# Fitting a helical minibinder to the strands of a cupin domain

An exposed β-sheet poses an awkward chemical problem: a binder must cover its nonpolar side chains while accommodating the charges and backbone groups around them. The site considered here, on a cupin type-2 domain-containing protein from a Rhodospirillaceae bacterium, combines strands rich in valine, isoleucine and leucine with both acidic and basic residues. All structures and outcomes described here are model predictions, and none has been measured.

Target sequence: MTHALAHTYDVSEREMIVETRDVRVHTLLLTAGQTIPWHKHSNVDDTFLCMTGKMTIRTDSEDAEISLKPGERYTAPAGVGHFVEPATDEGTKFLLIQAVGQHDYIPLDDPA

Starting binder, a minibinder of 78 residues: RRLSLTKKEIYERVQAAMKPNPKIPPEIAENFLELALDLQDIAEKGLERGDPEDIKAVEKVIKLLFDWFEDFYEKEFR

Predicted complex (target, then binder):
């Protein structure tokens, strides 16, 4: 079964580690210039764990900008818009845990 | 149906990984422990709902995180 988010945006590597109705876990590699565009989820939280490089997560909440080094994590709660990019030209690889609940992908316009 | 990786085992594995690597900053080890325990809570909720695939999925992720944790911190903080 192909998920609705497969190839929603360009990534250099994506590996789905586990996938159930309620839980999705995968790794992504973003190289320079690749981003996860602004979006949100209705039901699941997105938890990011930086594995290599350095990543920046922007949100439309009070946590407007989060930087992660390897070993650091952040959870974007359901309903919160967020955007992800490598913090440096080296790129970043990270683990993305999407749980618990039915997955969707709601694109958002760039905020002002 | 039983969880293959208990909260006690998660705690013990984190402590075991920290013991030979005393340079690991305590806050990073605590962050990893909290993530692993949060994942175990998801598995417990799956067990309560009778959803064994969620249990197996989360336990697989927790084991992969431990493998990564041991390898990463050995390289960075040794």
């Amino acid at each position: 079964m192909t998920h609705a988010l497969a190839h929603t945006y360009d990534v250099s590597e994506r590996e789905m580690i586990v996938e159930t109705r309620d839980v999705r876990v995968h790794t992504l590699l973003l190289t320079a210039g690749q981003t996860i565009p602004w979006h949100k989820h209705s039901n699941v939280d997105d938890t990011f764990l930086c594995m290599t490089g350095k990543m920046t997560i922007r949100t439309d909440s009070e946590d407007a900008e989060i930087s992660l080094k390897p070993g650091e994590r952040y959870t974007a709660p359901a309903g919160v818009g967020h955007f992800v990019e490598p913090a440096t030209d080296e790129g970043t690889k990270f683990l993305l845990i999407q749980a618990v609940g039915q997955h969707d992908y709601i694109p958002l316009d760039d905020p002002a | 149906r039983r969880l293959s990786l208990t909260k006690k085992e998660i705690y013990e594995r984190v402590q075991a990984a920290m013991k030979p690597n005393p340079k690991i900053p305590p806050e990073i080890a605590e962050n990893f422990l909290e993530l692993a325990l949060d994942l175990q809570d998801i598995a417990e909720k799956g067990l309560e709902r009778g959803d064994p695939e969620d249990i197996k999925a989360v336990e697989k992720v927790i084991k992969l995180l431990f493998d990564w944790f041991e390898d990463f911190y050995e390289k960075e903080f040794r």

The binder meets the site through helices 2 and 3. Helix 2 runs past the target's R73, I97, V100 and D22, while helix 3 covers target residues including I17, V18, V25, L95 and M51. Each mutant is made from the best design so far and compared with it. Edits always refer to the binder.

## E53L/V61F

Both edits fall in helix 3, where E53 only grazes the target's T20 and V61 rests against its V18 and V25. The mutant is expected to be a much weaker binder. It has no reliably predicted pose, so its contacts are unknown. A phenyl ring may be too large for the space that valine fills, although the loss of the glutamate could also contribute.

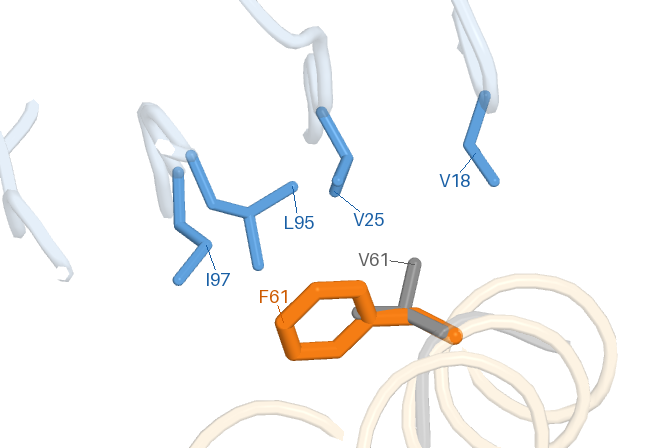
V61F near the target's V18, V25, L95 and I97, with the old side chain in gray, the new one in orange and target residues in blue. Dashes in these pictures mark polar contacts in a single prediction; the discussion ignores those that don't recur across predictions.

## A57P/K60R

In helix 3, A57 and K60 both touch the target's V18, and K60 also hydrogen-bonds to the backbone of its I17. A weaker binder is expected, and its placement on the target is uncertain. Proline lacks the amide hydrogen that a helix needs, making it a plausible cause, but its effect cannot be separated from that of the arginine.

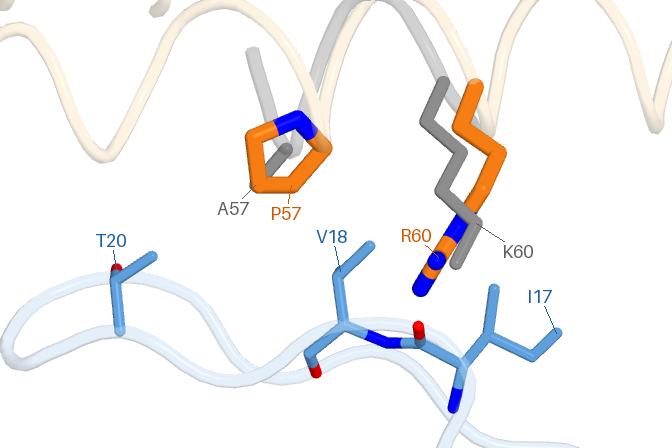
A57P/K60R laid onto the earlier design's pose, beside the target's I17, V18 and T20.

## N31D/W68V

N31, in helix 2, lies against the target's R73, with which it shares a backbone hydrogen bond. W68, in helix 3, covers the target's M51 and G71. This pair is expected to give a much weaker binder, for which no dependable pose emerges. Valine probably leaves bare much of the surface beneath the indole ring, though the new charge at position 31 may matter too.

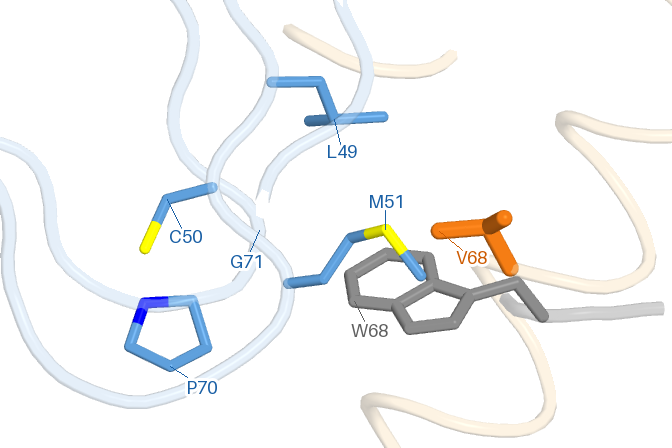
W68V beside the target's L49, C50, M51, P70 and G71.

## N31D/L35E

Here N31, the neighbor of the target's R73, changes together with L35, which contacts both that arginine and the target's I97. Again the mutant is expected to be a much weaker binder, with no settled pose. Acids near an arginine might seem complementary, but glutamate at position 35 would probably have to shed water against nonpolar surface. N31D is never tested alone, so its share remains unknown.

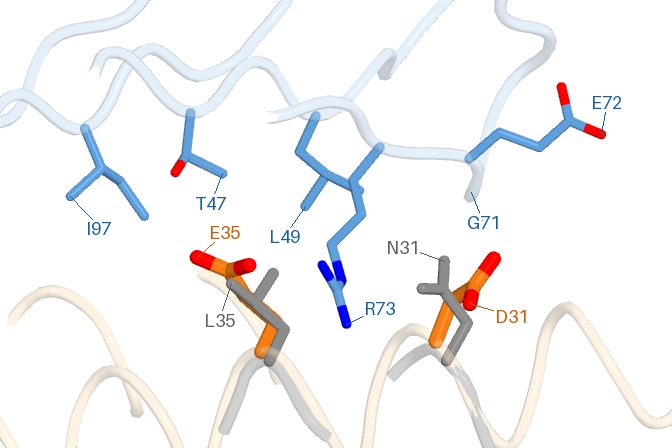
N31D/L35E among the target's T47, L49, G71, E72, R73 and I97.

## E44Y/E53D

E44, in helix 2, has no lasting contact with the target, and E53 merely brushes the target's T20. The mutant is expected to bind about as well as the starting design, which is retained. Y44 stays off the interface, and D53 remains marginal. Elsewhere, the binder's R49 gains a backbone hydrogen bond with the target's R21 and W68 reaches the target's P70, while E34 loses its salt bridge to the target's R73. These shifts may offset one another, or each may matter little.

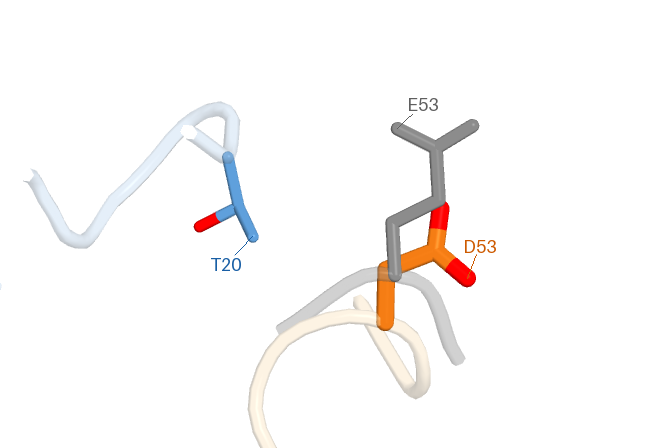
E53D next to the target's T20.

## K45R

This edit exchanges one basic residue for another at a helix 2 position that does not steadily touch the target. Predicted binding is essentially unchanged, and the edit is set aside. R45 does reach the target's V100, but such a peripheral contact apparently adds little.

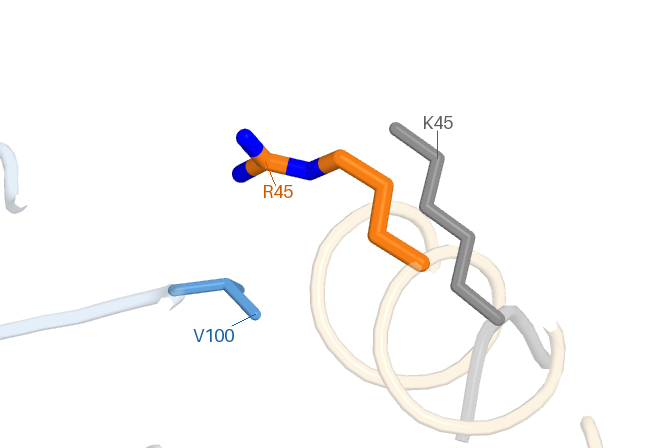
K45R next to the target's V100.

## Q15E/P52K

Q15 lies in helix 1 and P52 at the beginning of helix 3, and neither engages the target. The mutant is expected to be a stronger binder and becomes the best design so far. Neither new side chain engages the target either, so contacts do not explain the gain. A change in helix stability or overall charge distribution is possible.

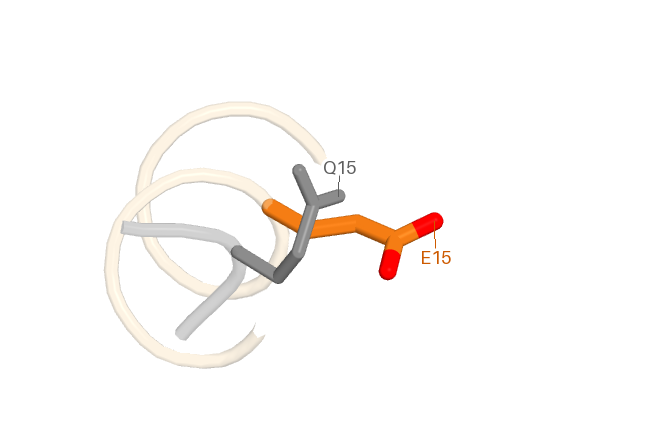
Q15E, with no target residue close enough to be drawn.

## R49H/V61P

R49, in helix 2, forms a salt bridge with the target's D22, while V61 sits on the target's V18 and V25. With both replaced, a much weaker binder is expected, and no convincing complex is predicted. Histidine is shorter than arginine and mostly uncharged, and proline probably distorts helix 3 in the middle of its binding face. Either could account for the result.

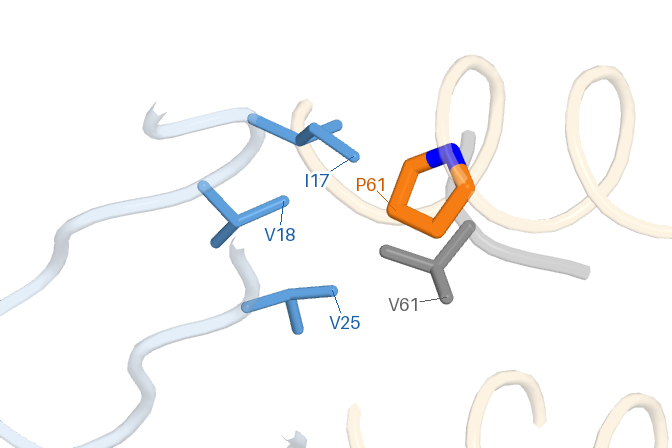
V61P beside the target's I17, V18 and V25.

## E34W/I42R

Along helix 2, E34 pairs with the charge of the target's R73, and I42 leans on the target's V100. The mutant is expected to be a weaker binder. W34 scarcely reaches the arginine, whereas R42 keeps the V100 contact and hydrogen-bonds to the target's T47 and the backbone of its A99. The binder's A57 also gains contact with the target's V23. The cost of partly burying R42 may outweigh these additions; the lost salt bridge is a less certain explanation, since E44Y/E53D loses it without a net penalty.

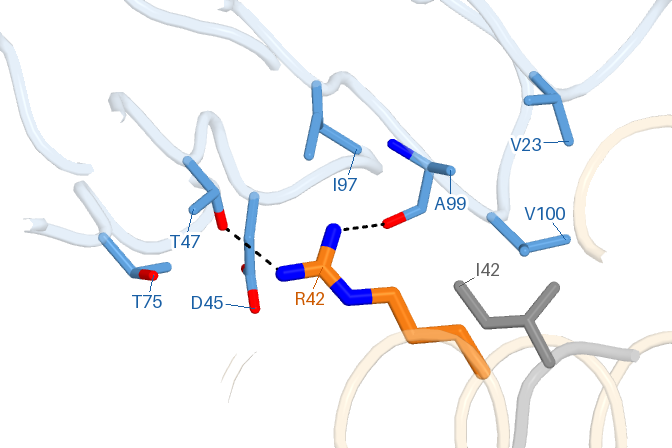
I42R among the target's V23, D45, T47, T75, I97, A99 and V100.

## L39F/K60R

L39, in helix 2, rests on the target's I97, and K60 bonds to the backbone of the target's I17 while touching its V18. This mutant is expected to be a much weaker binder and cannot be placed with confidence. Phenylalanine may crowd a space suited to leucine. However, both mutants containing K60R fare poorly, so the arginine may also be responsible.

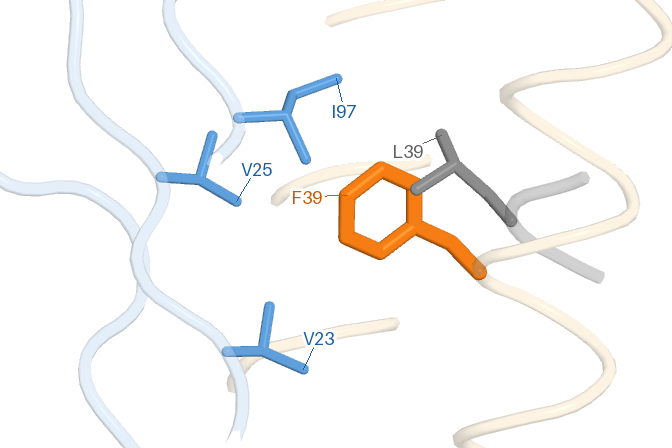
L39F near the target's V23, V25 and I97.

## E34H/L35M

In the best design so far, E34 makes its salt bridge to the target's R73, and L35 contacts the target's L49, R73 and I97. The expectation for this mutant is a weaker binder. H34 offers the arginine a hydrogen bond in place of the ion pair, and M35 keeps L49 and R73 but loses I97. A weaker polar interaction combined with a more flexible side chain may loosen this patch, though neither edit is isolated.

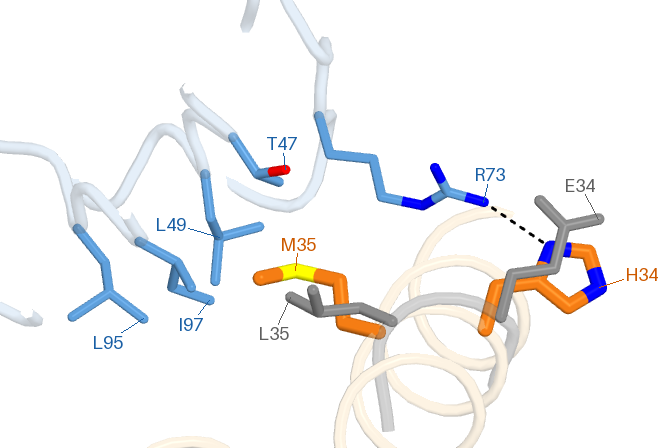
E34H/L35M beside the target's T47, L49, R73, L95 and I97.

## K45R/G46A

Neither K45 nor G46, adjacent in helix 2, makes steady contact with the target. Together the edits are expected to yield a stronger binder, and both are carried forward. R45 and A46 also lack steady contacts. Because K45R alone made little difference in the starting design, G46A is the likelier contributor, perhaps because alanine favors a helix much more than glycine does.

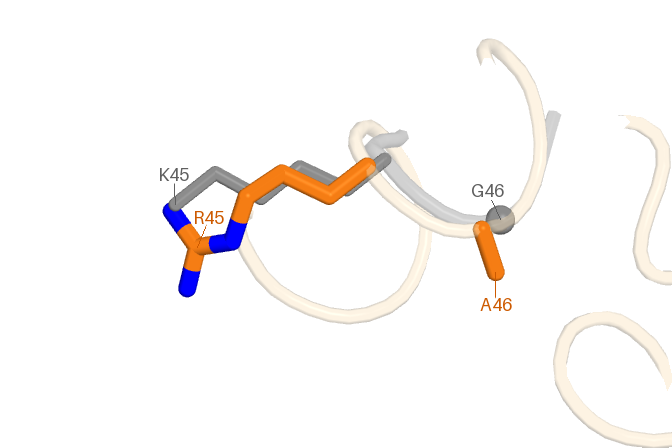
K45R/G46A, with no target residue near enough to appear.

## L35R/E53D

L35 nestles among the target's L49, R73 and I97, whereas E53 is at the fringe, near the target's T20. The mutant is expected to be a much weaker binder, and its pose is unresolved. Since E53D was tolerated alongside E44Y, suspicion falls on R35, which would bring a positive charge onto nonpolar surface beside the target's own arginine. The poor result with L35E/N31D likewise suggests that this position disfavors charge.

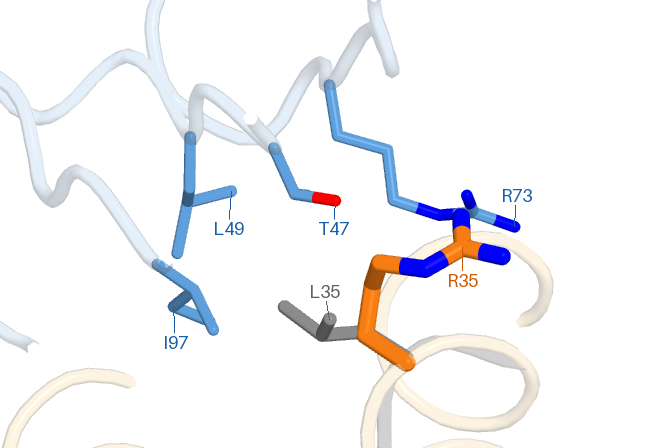
L35R laid onto the earlier design's pose, near the target's T47, L49, R73 and I97.

## I28L/L33V

In helix 2, I28 touches the target's G71, while L33 has no regular partner on the target. A stronger binder is expected, and this mutant becomes the best design so far. L28 preserves the G71 contact and V33 stays off the interface. The binder's W68 gains contact with G71 as its F72 loses it, and L35 loses the target's I97. Leucine's greater helix propensity at position 28 may help, but the contacts give no clear explanation.

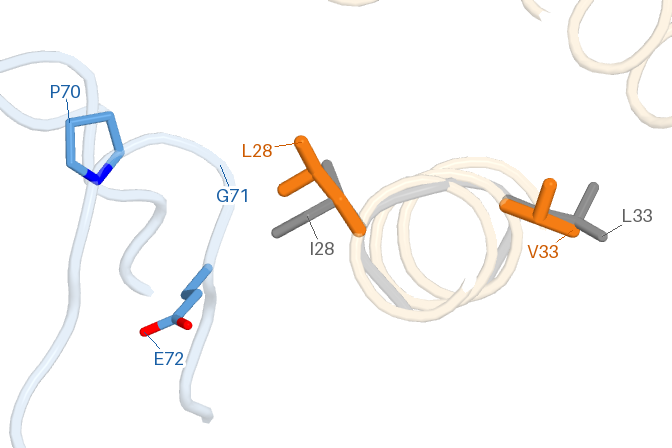
I28L/L33V near the target's P70, G71 and E72.

## A43G/L64V

A43, in helix 2, has no sustained target contact, and L64, in helix 3, lies against the target's I17. The mutant is expected to be a comparable binder and is not adopted. The shorter V64 barely reaches I17, and W68 loses contact with the target's G71. Close packing at position 64 therefore seems dispensable, at least in this combination.

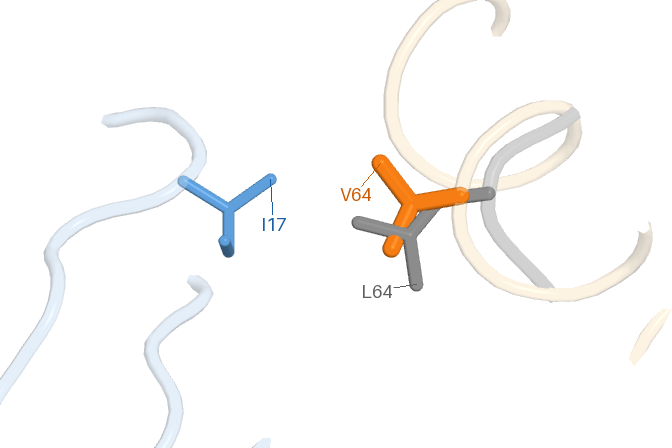
L64V next to the target's I17.

## E53D

Made alone, this edit shortens the acid that skims the target's T20. No appreciable change in binding is expected, so the glutamate stays. D53 touches T20 just as lightly, and this tolerance supports the inference that L35R drives the loss in L35R/E53D.

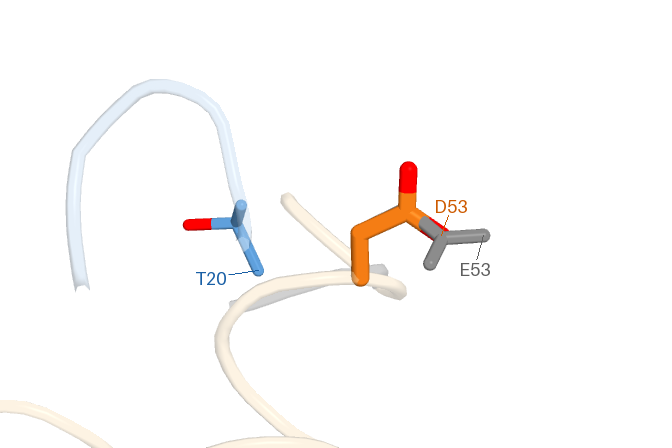
E53D beside the target's T20.

## Y73A

The binder's Y73, in helix 3, makes no persistent contact with the target. With alanine in its place, the mutant is expected to be a stronger binder, and the edit is kept. A73 has no target contact either, but the binder's F72 regains the target's G71 while W68 loses it. Removing the ring may let this end of the helix settle differently, although the exchange of contacts alone does not explain the gain.

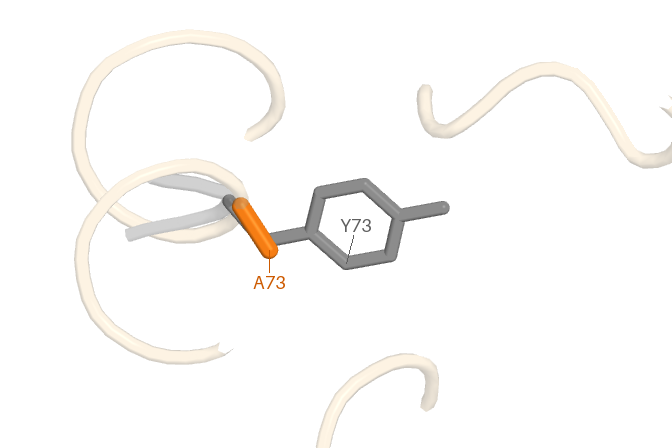
Y73A, with no target residue within drawing distance.

## The design carrying Q15E/I28L/L33V/K45R/G46A/P52K/Y73A

This is the best design overall. It is expected to be a much stronger binder than the start, and its interface is predicted with confidence.

Final sequence: RRLSLTKKEIYERVEAAMKPNPKIPPELAENFVELALDLQDIAERALERGDKEDIKAVEKVIKLLFDWFEDFAEKEFR

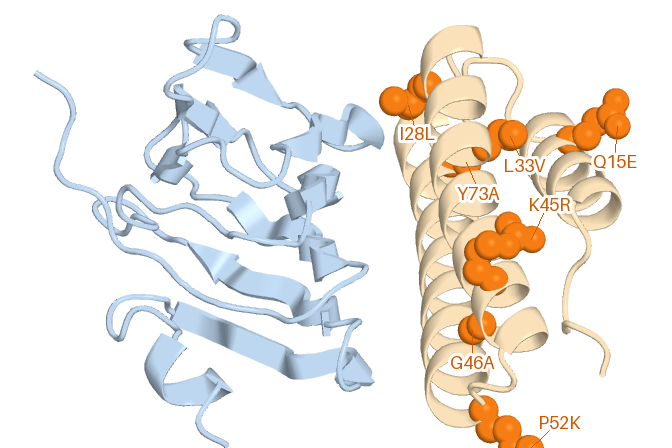
The final complex, with the target in pale blue, the binder in pale orange and side chains that differ from the start as orange spheres.

## What the target wants from a binder

The predictions favor a nonpolar center of moderately sized aliphatic side chains: binder L35 against the target's R73, L39 on I97, I42 on V100, A57 on V18, V61 on V18 and V25, and L65 on L95. At one end, the binder's aromatic W68 covers the target's L49 and M51, and F72 covers P70 and G71. Around this center, the favored design keeps binder N31 and E34 at the target's R73, R49 at D22, D54 at T20, and K60 at the backbone of I17. These assignments rest on paired edits or, for D54, L65 and F72, on modelled contacts alone.

The predictions argue against charge at binder positions 35 and 42, aromatic bulk at 39 and 61, a small residue at 68, and proline within the binding face of helix 3. Positions 53 and 64 appear more forgiving. Of the retained edits, only I28L touches the target directly, so the predictions favor preserving the central contacts while refining the helices that present them.